The starting design is a nanobody modelled against primosomal replication protein N from Betaproteobacteria.

Target sequence: MSTNKVDLFATITAKEVLRYSPSGMPVLKFSVEHGSEQMEAKNQRRVMLNLDCVVLGDKAVELDQIEVGQTLSLCGFLMNKGVRSKWPVFNVQGFDKN

Starting nanobody: EVKLVESGGGLVQPGGSLRLSCAASGSEDGFIESGWYRQTPGKQRDLVADIHLEDLKFYGDSVKGRFTISRDNTKNTVYLQMNSLKPEDTAVYYCYGFDWESEAYWGQGTQVTVSS

This is the structural model for those sequences.
Amino acid sequence: MSTNKVDLFATITAKEVLRYSPSGMPVLKFSVEHGSEQMEAKNQRRVMLNLDCVVLGDKAVELDQIEVGQTLSLCGFLMNKGVRSKWPVFNVQGFDKN
Amino acid sequence: EVKLVESGGGLVQPGGSLRLSCAASGSEDGFIESGWYRQTPGKQRDLVADIHLEDLKFYGDSVKGRFTISRDNTKNTVYLQMNSLKPEDTAVYYCYGFDWESEAYWGQGTQVTVSS
């Protein structure tokens, strides 16, 4: 068993157009920004993260209805976009509004 | 230029097996979804199987339990293992890939014929 689970509180900064694959799977690509204060070596540190995301299926249709600028609790996993790419993509499996 | 090349089709007796391959070239970031459709003359294409980023797999009702889709990302190749073949499986099988730019690519098709 391997662990690749990410929970992230983030704000949508951009959404692409909802698309459907040849099988009819809804696919939505979007971008988020995360900001937080974290404790590192007993010091509080500001953390900023911009992250590309993808969501599939019914959750893609649901997320498509959420406007840019909204903050969500996201869950999913990370992967490289492709075999040769080192750029991570957050594969969102679920979300909740705040 | 993205190209998909199917192989592995042919003539087989009922109850037999075939393994189709779909080799992709020219894809920079690979596919979000890959899969197989089949078409019998005079009918709409049937979705046979599809496979997604996390190896999430779906099968058409008529092939569940008999066909298995799989993927080898190191070879950019998708496979369709077809077991317990029936005359009703006779069709041209097309592979496809759906990339990160939401573009769909299709192979030229490979004939599968199941008959005595």

Residues are numbered sequentially along each chain, without an antibody numbering scheme. Every structure and binding effect described here is computed, and none is measured.

The nanobody sits across several target strands and their adjoining loops. Its Tyr96, Phe98 and Trp106 gather around target Pro22, while its Glu33 hydrogen bonds to target Ser21 and Ser23. In CDR2, His52 and Phe58 rest on target Met25. In CDR3, Trp100 lies against target Val54, Lys81 and Val89, and in CDR1, Asp29 forms a salt bridge with that same lysine.

All swaps are in the binder. Each mutant is compared with the parent, meaning the best design so far, and its swaps are kept only if it does better.

## Mutant 1: position 96

What does Tyr96Arg do to the strength of the complex?

Prediction: It weakens it. Arginine still reaches target Pro22, but a charged side chain is probably a poorer partner for proline's nonpolar ring. Binder Tyr37 and Trp106 also lose their contacts with that proline, and binder Asp29 loses its salt bridge.

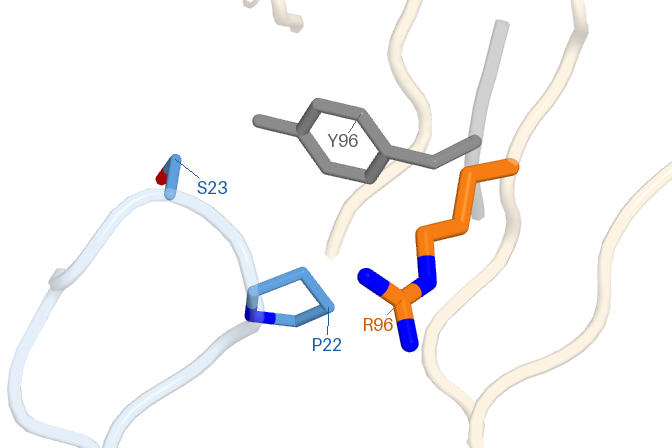
Tyr96Arg beside target Pro22 and Ser23, with the old side chain gray, the new one orange and the target's residues blue. Throughout, dashed lines are the polar contacts of just the one model drawn; the text goes by what most predictions agree on, which may be fewer bonds.

## Mutant 2: position 98

Would Phe98Trp hurt how this binder sticks to the target?

Prediction: No, it should help. Phenylalanine covers target Tyr20, Ser21 and Pro22; tryptophan keeps these and adds Arg19 and Val27. The larger ring system likely buries more of this strand surface. Binder Ile32 also meets target Val27, although binder Trp106 leaves Pro22. Trp98 is carried forward.

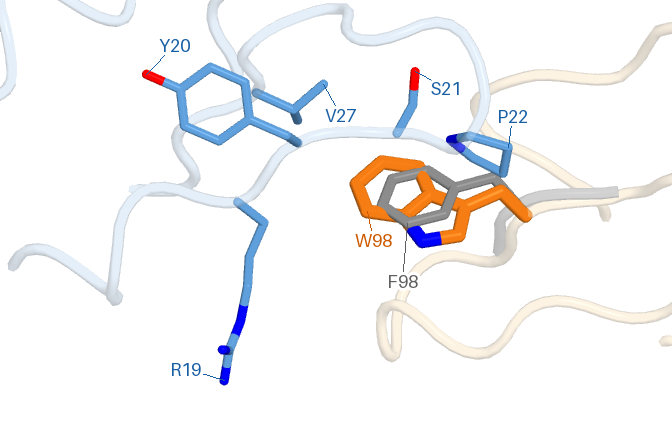
Phe98Trp with target Arg19, Tyr20, Ser21, Pro22 and Val27.

## Mutant 3: positions 32 and 58

Is binding impaired by Ile32Met with Phe58Trp?

Prediction: Yes, it is impaired. Methionine keeps isoleucine's contact with target Val27, but Trp58 fails to hold target Met25 as phenylalanine did. That lost packing is a plausible cause, though the two swaps cannot be separated.

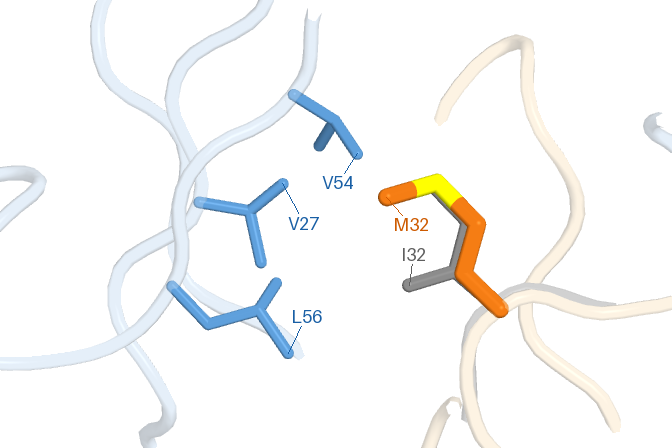
Ile32Met with target Val27, Val54 and Leu56.

## Mutant 4: position 29

What is the expected binding outcome of Asp29Trp?

Prediction: Greatly diminished binding. Aspartate nestles against target Lys81, whereas tryptophan only grazes Lys81 and Gly82. Binder Trp100 also loses its hydrogen bond to the Lys81 backbone. A small acidic residue seems to suit this positively charged loop much better than a bulky ring.

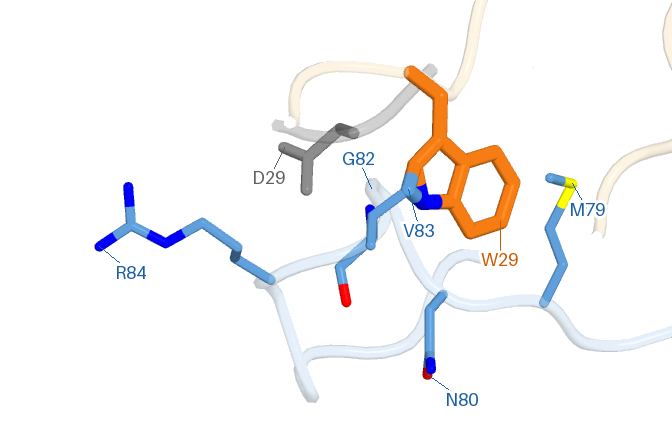
Asp29Trp near target Met79, Gly82 and Arg84, with the old binder laid onto the new pose.

## Mutant 5: positions 54 and 102

Imagine a binder that differs from the parent only by Glu54Asn and Ser102Tyr. How would its affinity compare?

Prediction: It would be higher. Position 54 touches target Phe77 either way. Ser102 meets only target Arg19, while tyrosine lies against both Arg19 and Lys29 and hydrogen bonds to Glu16. A ring can pack along the stems of these basic residues, which may explain the gain. Both swaps are kept.

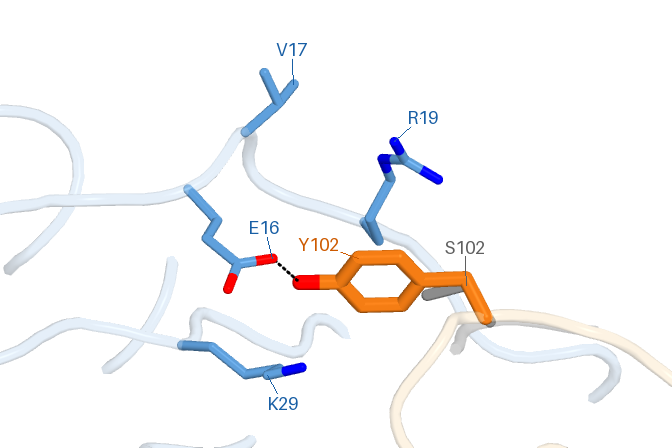
Ser102Tyr with target Glu16, Val17, Arg19 and Lys29.

## Mutant 6: positions 29, 33, 50 and 54

Would Asp29Asn, Glu33Met, Asp50Tyr and Asn54Trp together raise or lower binding?

Prediction: Lower it, most likely. Trp54 spreads from target Phe77 onto Leu56 and Asn91 through Gln93, Asn29 adds a hydrogen bond to target Ser85, and Tyr50 stays on target Ser23. However, Met33 cannot make glutamate's hydrogen bonds to target Ser21 and Ser23. Binder His52 takes up bonds to both serines, but binder Tyr37, Leu47 and Phe58 lose their contacts. Disruption around the serines may outweigh the new packing.

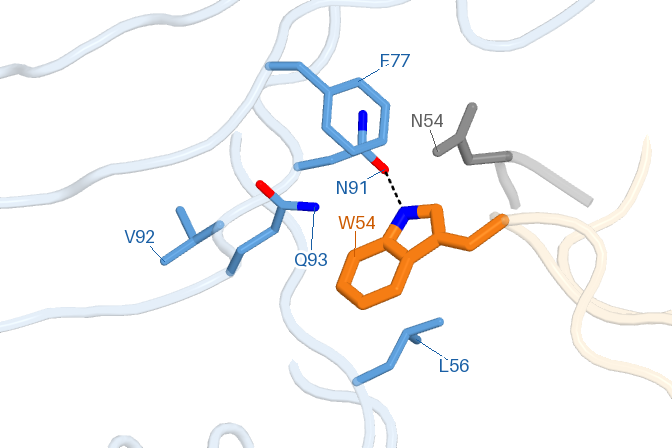
Asn54Trp with target Leu56, Phe77, Asn91, Val92 and Gln93.

## Mutant 7: position 52

What does His52Phe do to the strength of the complex?

Prediction: Nothing notable. Phenylalanine keeps target Met25 and adds target Leu56, both suitably nonpolar. Binder Asp50 now hydrogen bonds to target Ser23, while binder Glu33 loses its bond to that serine's backbone. The gains and losses may cancel, and the parent keeps His52.

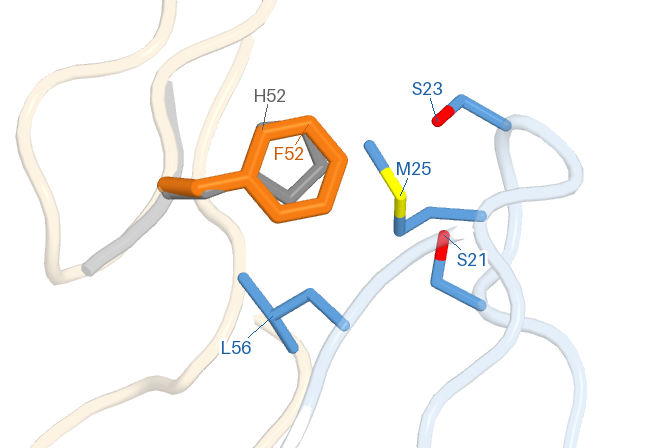
His52Phe with target Ser21, Ser23, Met25 and Leu56.

## Mutant 8: position 28

Would Glu28Asp hurt how this binder sticks to the target?

Prediction: No, it likely has no real effect. Both acids only brush the target loop around Arg84 and Ser85, so shortening the side chain changes little here. The parent stands.

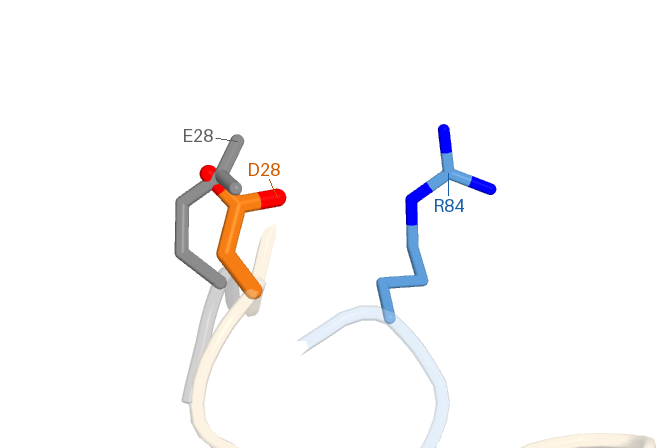
Glu28Asp near target Arg84.

## Mutant 9: positions 29, 56, 98 and 102

Is binding impaired by Asp29Arg, Leu56Ala, Trp98Phe and Tyr102Phe?

Prediction: Yes, severely. The binder settles in a different pose. Arg29 sits by target Met79 and Gly82 instead of Lys81, and Phe98 no longer covers target Arg19 or Tyr20. Phe102, lacking the hydroxyl, loses the bond to target Glu16 and moves toward Val27 and Val54. Binder position 56 makes no lasting contact either way. Charge reversal beside a basic loop and the smaller aromatics could all contribute.

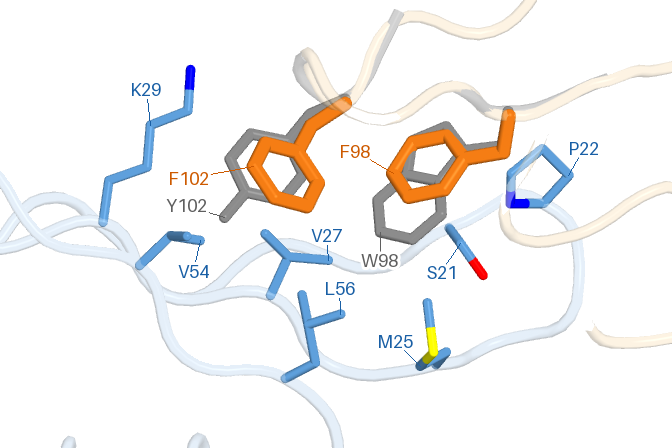
Trp98Phe and Tyr102Phe near target Pro22, Val27 and Lys29, with the old binder laid onto the new pose.

## Mutant 10: positions 52 and 102

What is the expected binding outcome of His52Phe with Tyr102Ser?

Prediction: Probably diminished binding. Phe52 again reaches target Met25 and Leu56, while Ser102 gives up target Glu16 and Lys29 and scarcely reaches Arg19. Since His52Phe alone is neutral, the loss points to the missing tyrosine, which supports its role in mutant 5.

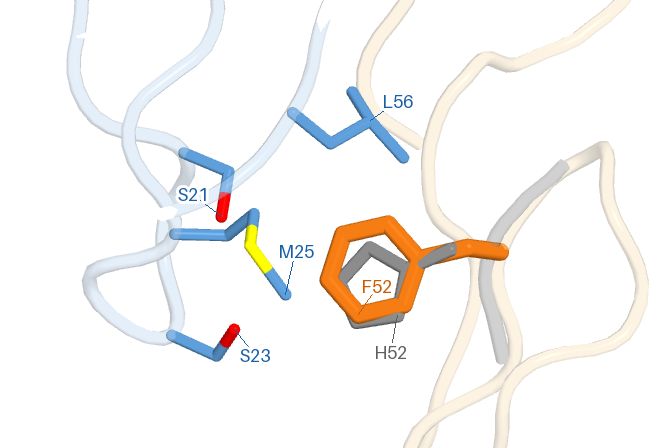
His52Phe with target Ser21, Ser23, Met25 and Leu56.

## Mutant 11: positions 28, 98, 100 and 102

Suppose the parent takes on Glu28Asp, Trp98Leu, Trp100Phe and Tyr102His. How would its affinity compare?

Prediction: It would be far lower. The model cannot place this binder reliably, so there are no new contacts to interpret. Glu28Asp is harmless alone, which casts suspicion on shrinking the CDR3 aromatics that cover target Arg19 through Pro22, Lys29 and Val89.

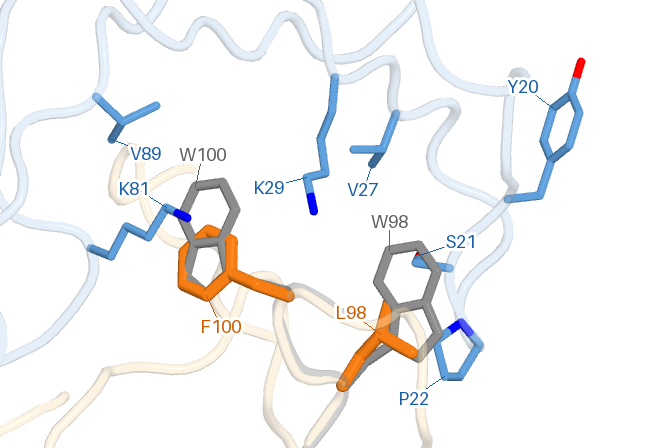
Trp100Phe and Trp98Leu near target Pro22, Lys29 and Val89, with the mutant laid onto the parent's pose.

## Mutant 12: position 100

Relative to the parent, would Trp100Ile raise or lower binding?

Prediction: Lower it sharply. Isoleucine still touches target Val54, Lys81 and Val89, but both the packing and the backbone hydrogen bond with target Lys29 disappear. The whole binder shifts, and its Asp29, Glu33 and Asp50 lose packing too. Being nonpolar is apparently not enough: tryptophan's broad, flat shape seems to set the pose.

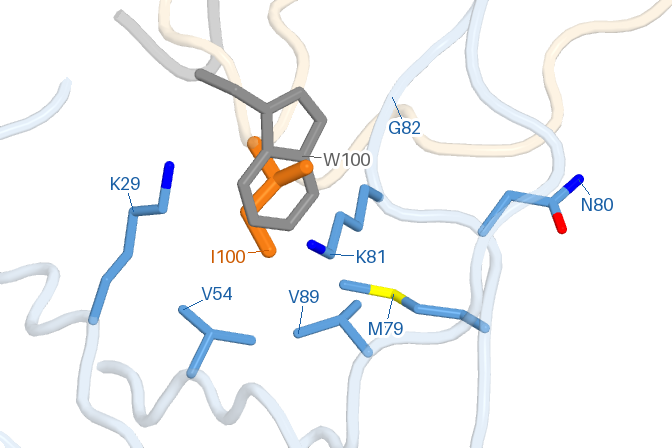
Trp100Ile with target Lys29, Val54, Lys81 and Val89.

## Mutant 13: positions 28 and 101

What do Glu28Gln and Glu101Gly do to the strength of the complex?

Prediction: Very little. Glu28 only skims target Arg84 and Ser85, and Glu101 only skims target Lys29. Neither replacement holds a contact, but there seems to be little to lose. Opposite charges nearby do not guarantee a useful interaction. The parent stands.

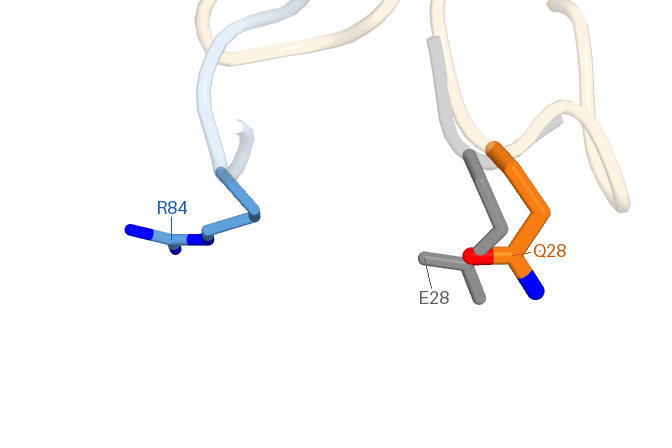
Glu28Gln near target Arg84.

## Mutant 14: position 96

Would Tyr96Gly hurt how this binder sticks to the target?

Prediction: Yes, it should hurt. Glycine has no side chain to lay against target Pro22, and binder Tyr37 loses its bond to the proline's backbone. Together with the arginine result, this suggests that position 96 needs an uncharged side chain with some bulk.

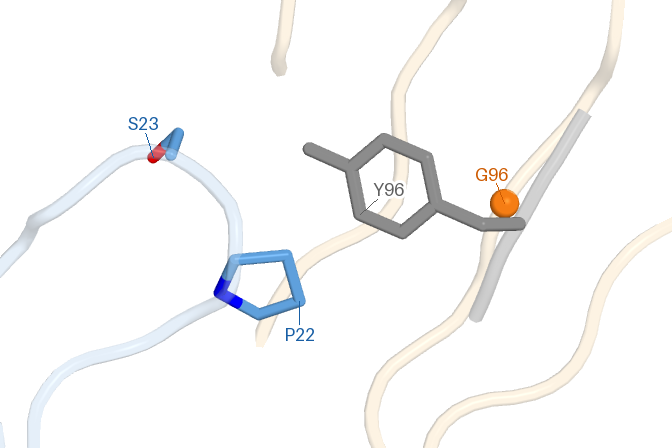
Tyr96Gly with target Pro22 and Ser23.

## Mutant 15: positions 29, 33, 58 and 102

Is binding impaired by Asp29Gly, Glu33Asp, Phe58Ile and Tyr102Gln?

Prediction: Yes, heavily. No trustworthy pose emerges. In the parent these positions engage the target at Lys81, the Ser21 to Ser23 turn, Met25 and the Glu16 patch, respectively. Trimming them all at once probably removes too much support, but no single swap can be blamed.

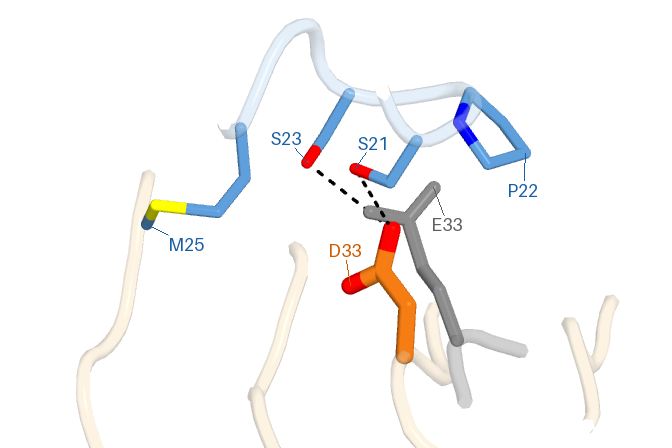
Glu33Asp with target Ser21, Pro22, Ser23 and Met25.

## Mutant 16: positions 54, 58, 102 and 103

What is the expected binding outcome of Asn54Leu, Phe58Asn, Tyr102Asn and Glu103Asn?

Prediction: Probably weaker binding. Leu54 stays on target Phe77, and position 103 remains off the interface. Asn58 lets go of target Met25. Asn102 touches target Arg19 and hydrogen bonds to Lys29, but loses Glu16. Small polar groups seem to be poor substitutes for the two rings.

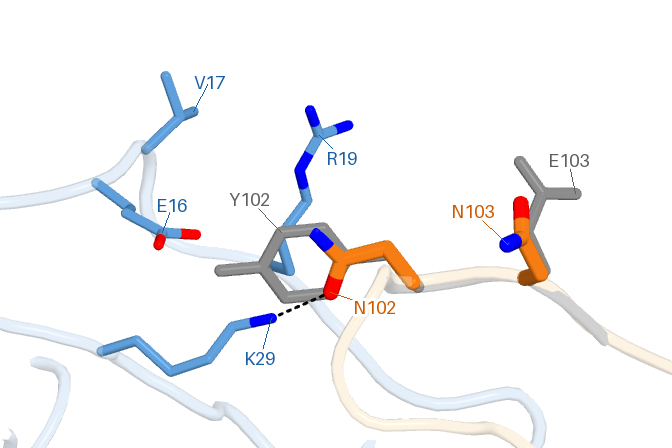
Tyr102Asn and Glu103Asn with target Glu16, Val17, Arg19 and Lys29.

## Mutant 17: positions 28, 52, 53 and 96

Picture the parent with Glu28Asp, His52Phe, Leu53Val and Tyr96Leu. How would its affinity compare?

Prediction: It would be higher. Asp28 now forms a salt bridge with target Arg84, and Phe52 adds target Leu56 to Met25. Val53 retains target Met79, and Leu96 keeps nonpolar contact with target Pro22. Binder Tyr37 moves its hydrogen bond from the Pro22 backbone to that of Ser23, and binder Asp50 bonds to Ser23 too, while Asn54 leaves target Phe77. The first two swaps are each neutral alone, so the gain may come from the other two or from the combination. All four are kept.

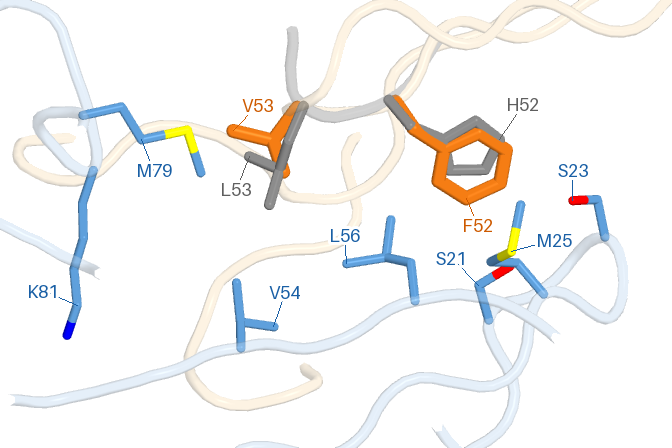
His52Phe and Leu53Val near target Met25, Leu56 and Met79.

## Mutant 18: positions 29, 50, 52 and 102

Would Asp29Ser, Asp50Phe, Phe52Leu and Tyr102Asp raise or lower binding relative to the parent?

Prediction: Lower it considerably. Asp102 makes salt bridges with target Arg19 and Lys29 but forfeits the bond to Glu16. Ser29 keeps only the backbone bond to target Gly82, losing Lys81 and Ser85. Phe50 trades a hydrogen bond to target Ser23 for packing, and binder Tyr37 and Leu47 lose that serine too. Leu52 retains phenylalanine's partners. The new charge pairs apparently cannot repay these losses.

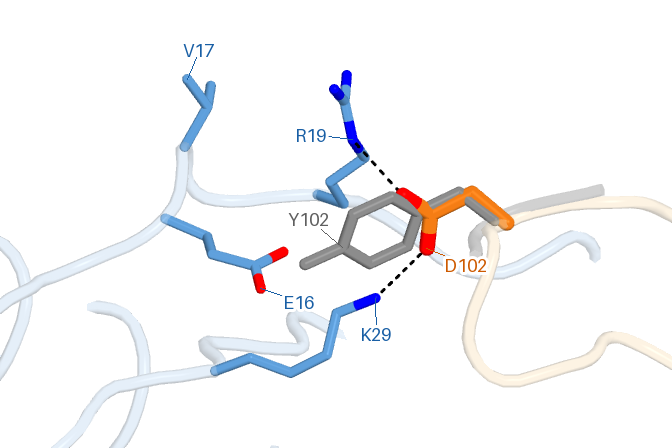
Tyr102Asp with target Glu16, Val17, Arg19 and Lys29.

## What the target wants

The best design overall is mutant 17, carrying Glu28Asp, His52Phe, Leu53Val, Glu54Asn, Tyr96Leu, Phe98Trp and Ser102Tyr. It has a confidently modelled interface and is predicted to bind far better than the start.

Final nanobody: EVKLVESGGGLVQPGGSLRLSCAASGSDDGFIESGWYRQTPGKQRDLVADIFVNDLKFYGDSVKGRFTISRDNTKNTVYLQMNSLKPEDTAVYYCLGWDWEYEAYWGQGTQVTVSS

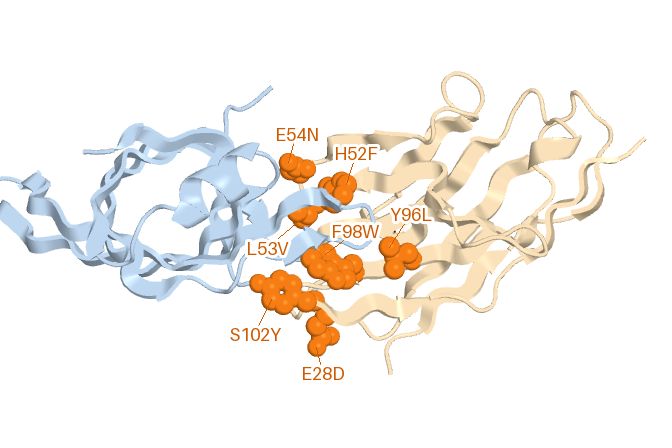
The final complex, with the target pale blue, the binder pale orange and side chains that differ from the start as orange spheres.

Above all, the predictions favor large aromatics in CDR3: Trp98 over target Arg19 through Pro22 and Val27, Trp100 against target Lys29, Val54, Lys81 and Val89, and Tyr102 across target Arg19 and Lys29 with a hydrogen bond to Glu16. Position 96 does best with leucine or tyrosine against target Pro22.

Around that core, the favored designs keep binder Glu33, Tyr37 and Asp50 as polar partners for the target's Ser21 to Ser23 turn, and Phe58 on target Met25. Asp29 suits the basic loop at target Lys81. Support for these is strongest at position 29, since the others change only in combination or not at all. Positions 28, 52 and 101 appear more forgiving.

The predictions argue against shrinking the CDR3 aromatics, putting arginine or glycine at 96, crowding position 29 with a bulky residue, and giving up the hydrogen bonds to the target's serines in exchange for packing.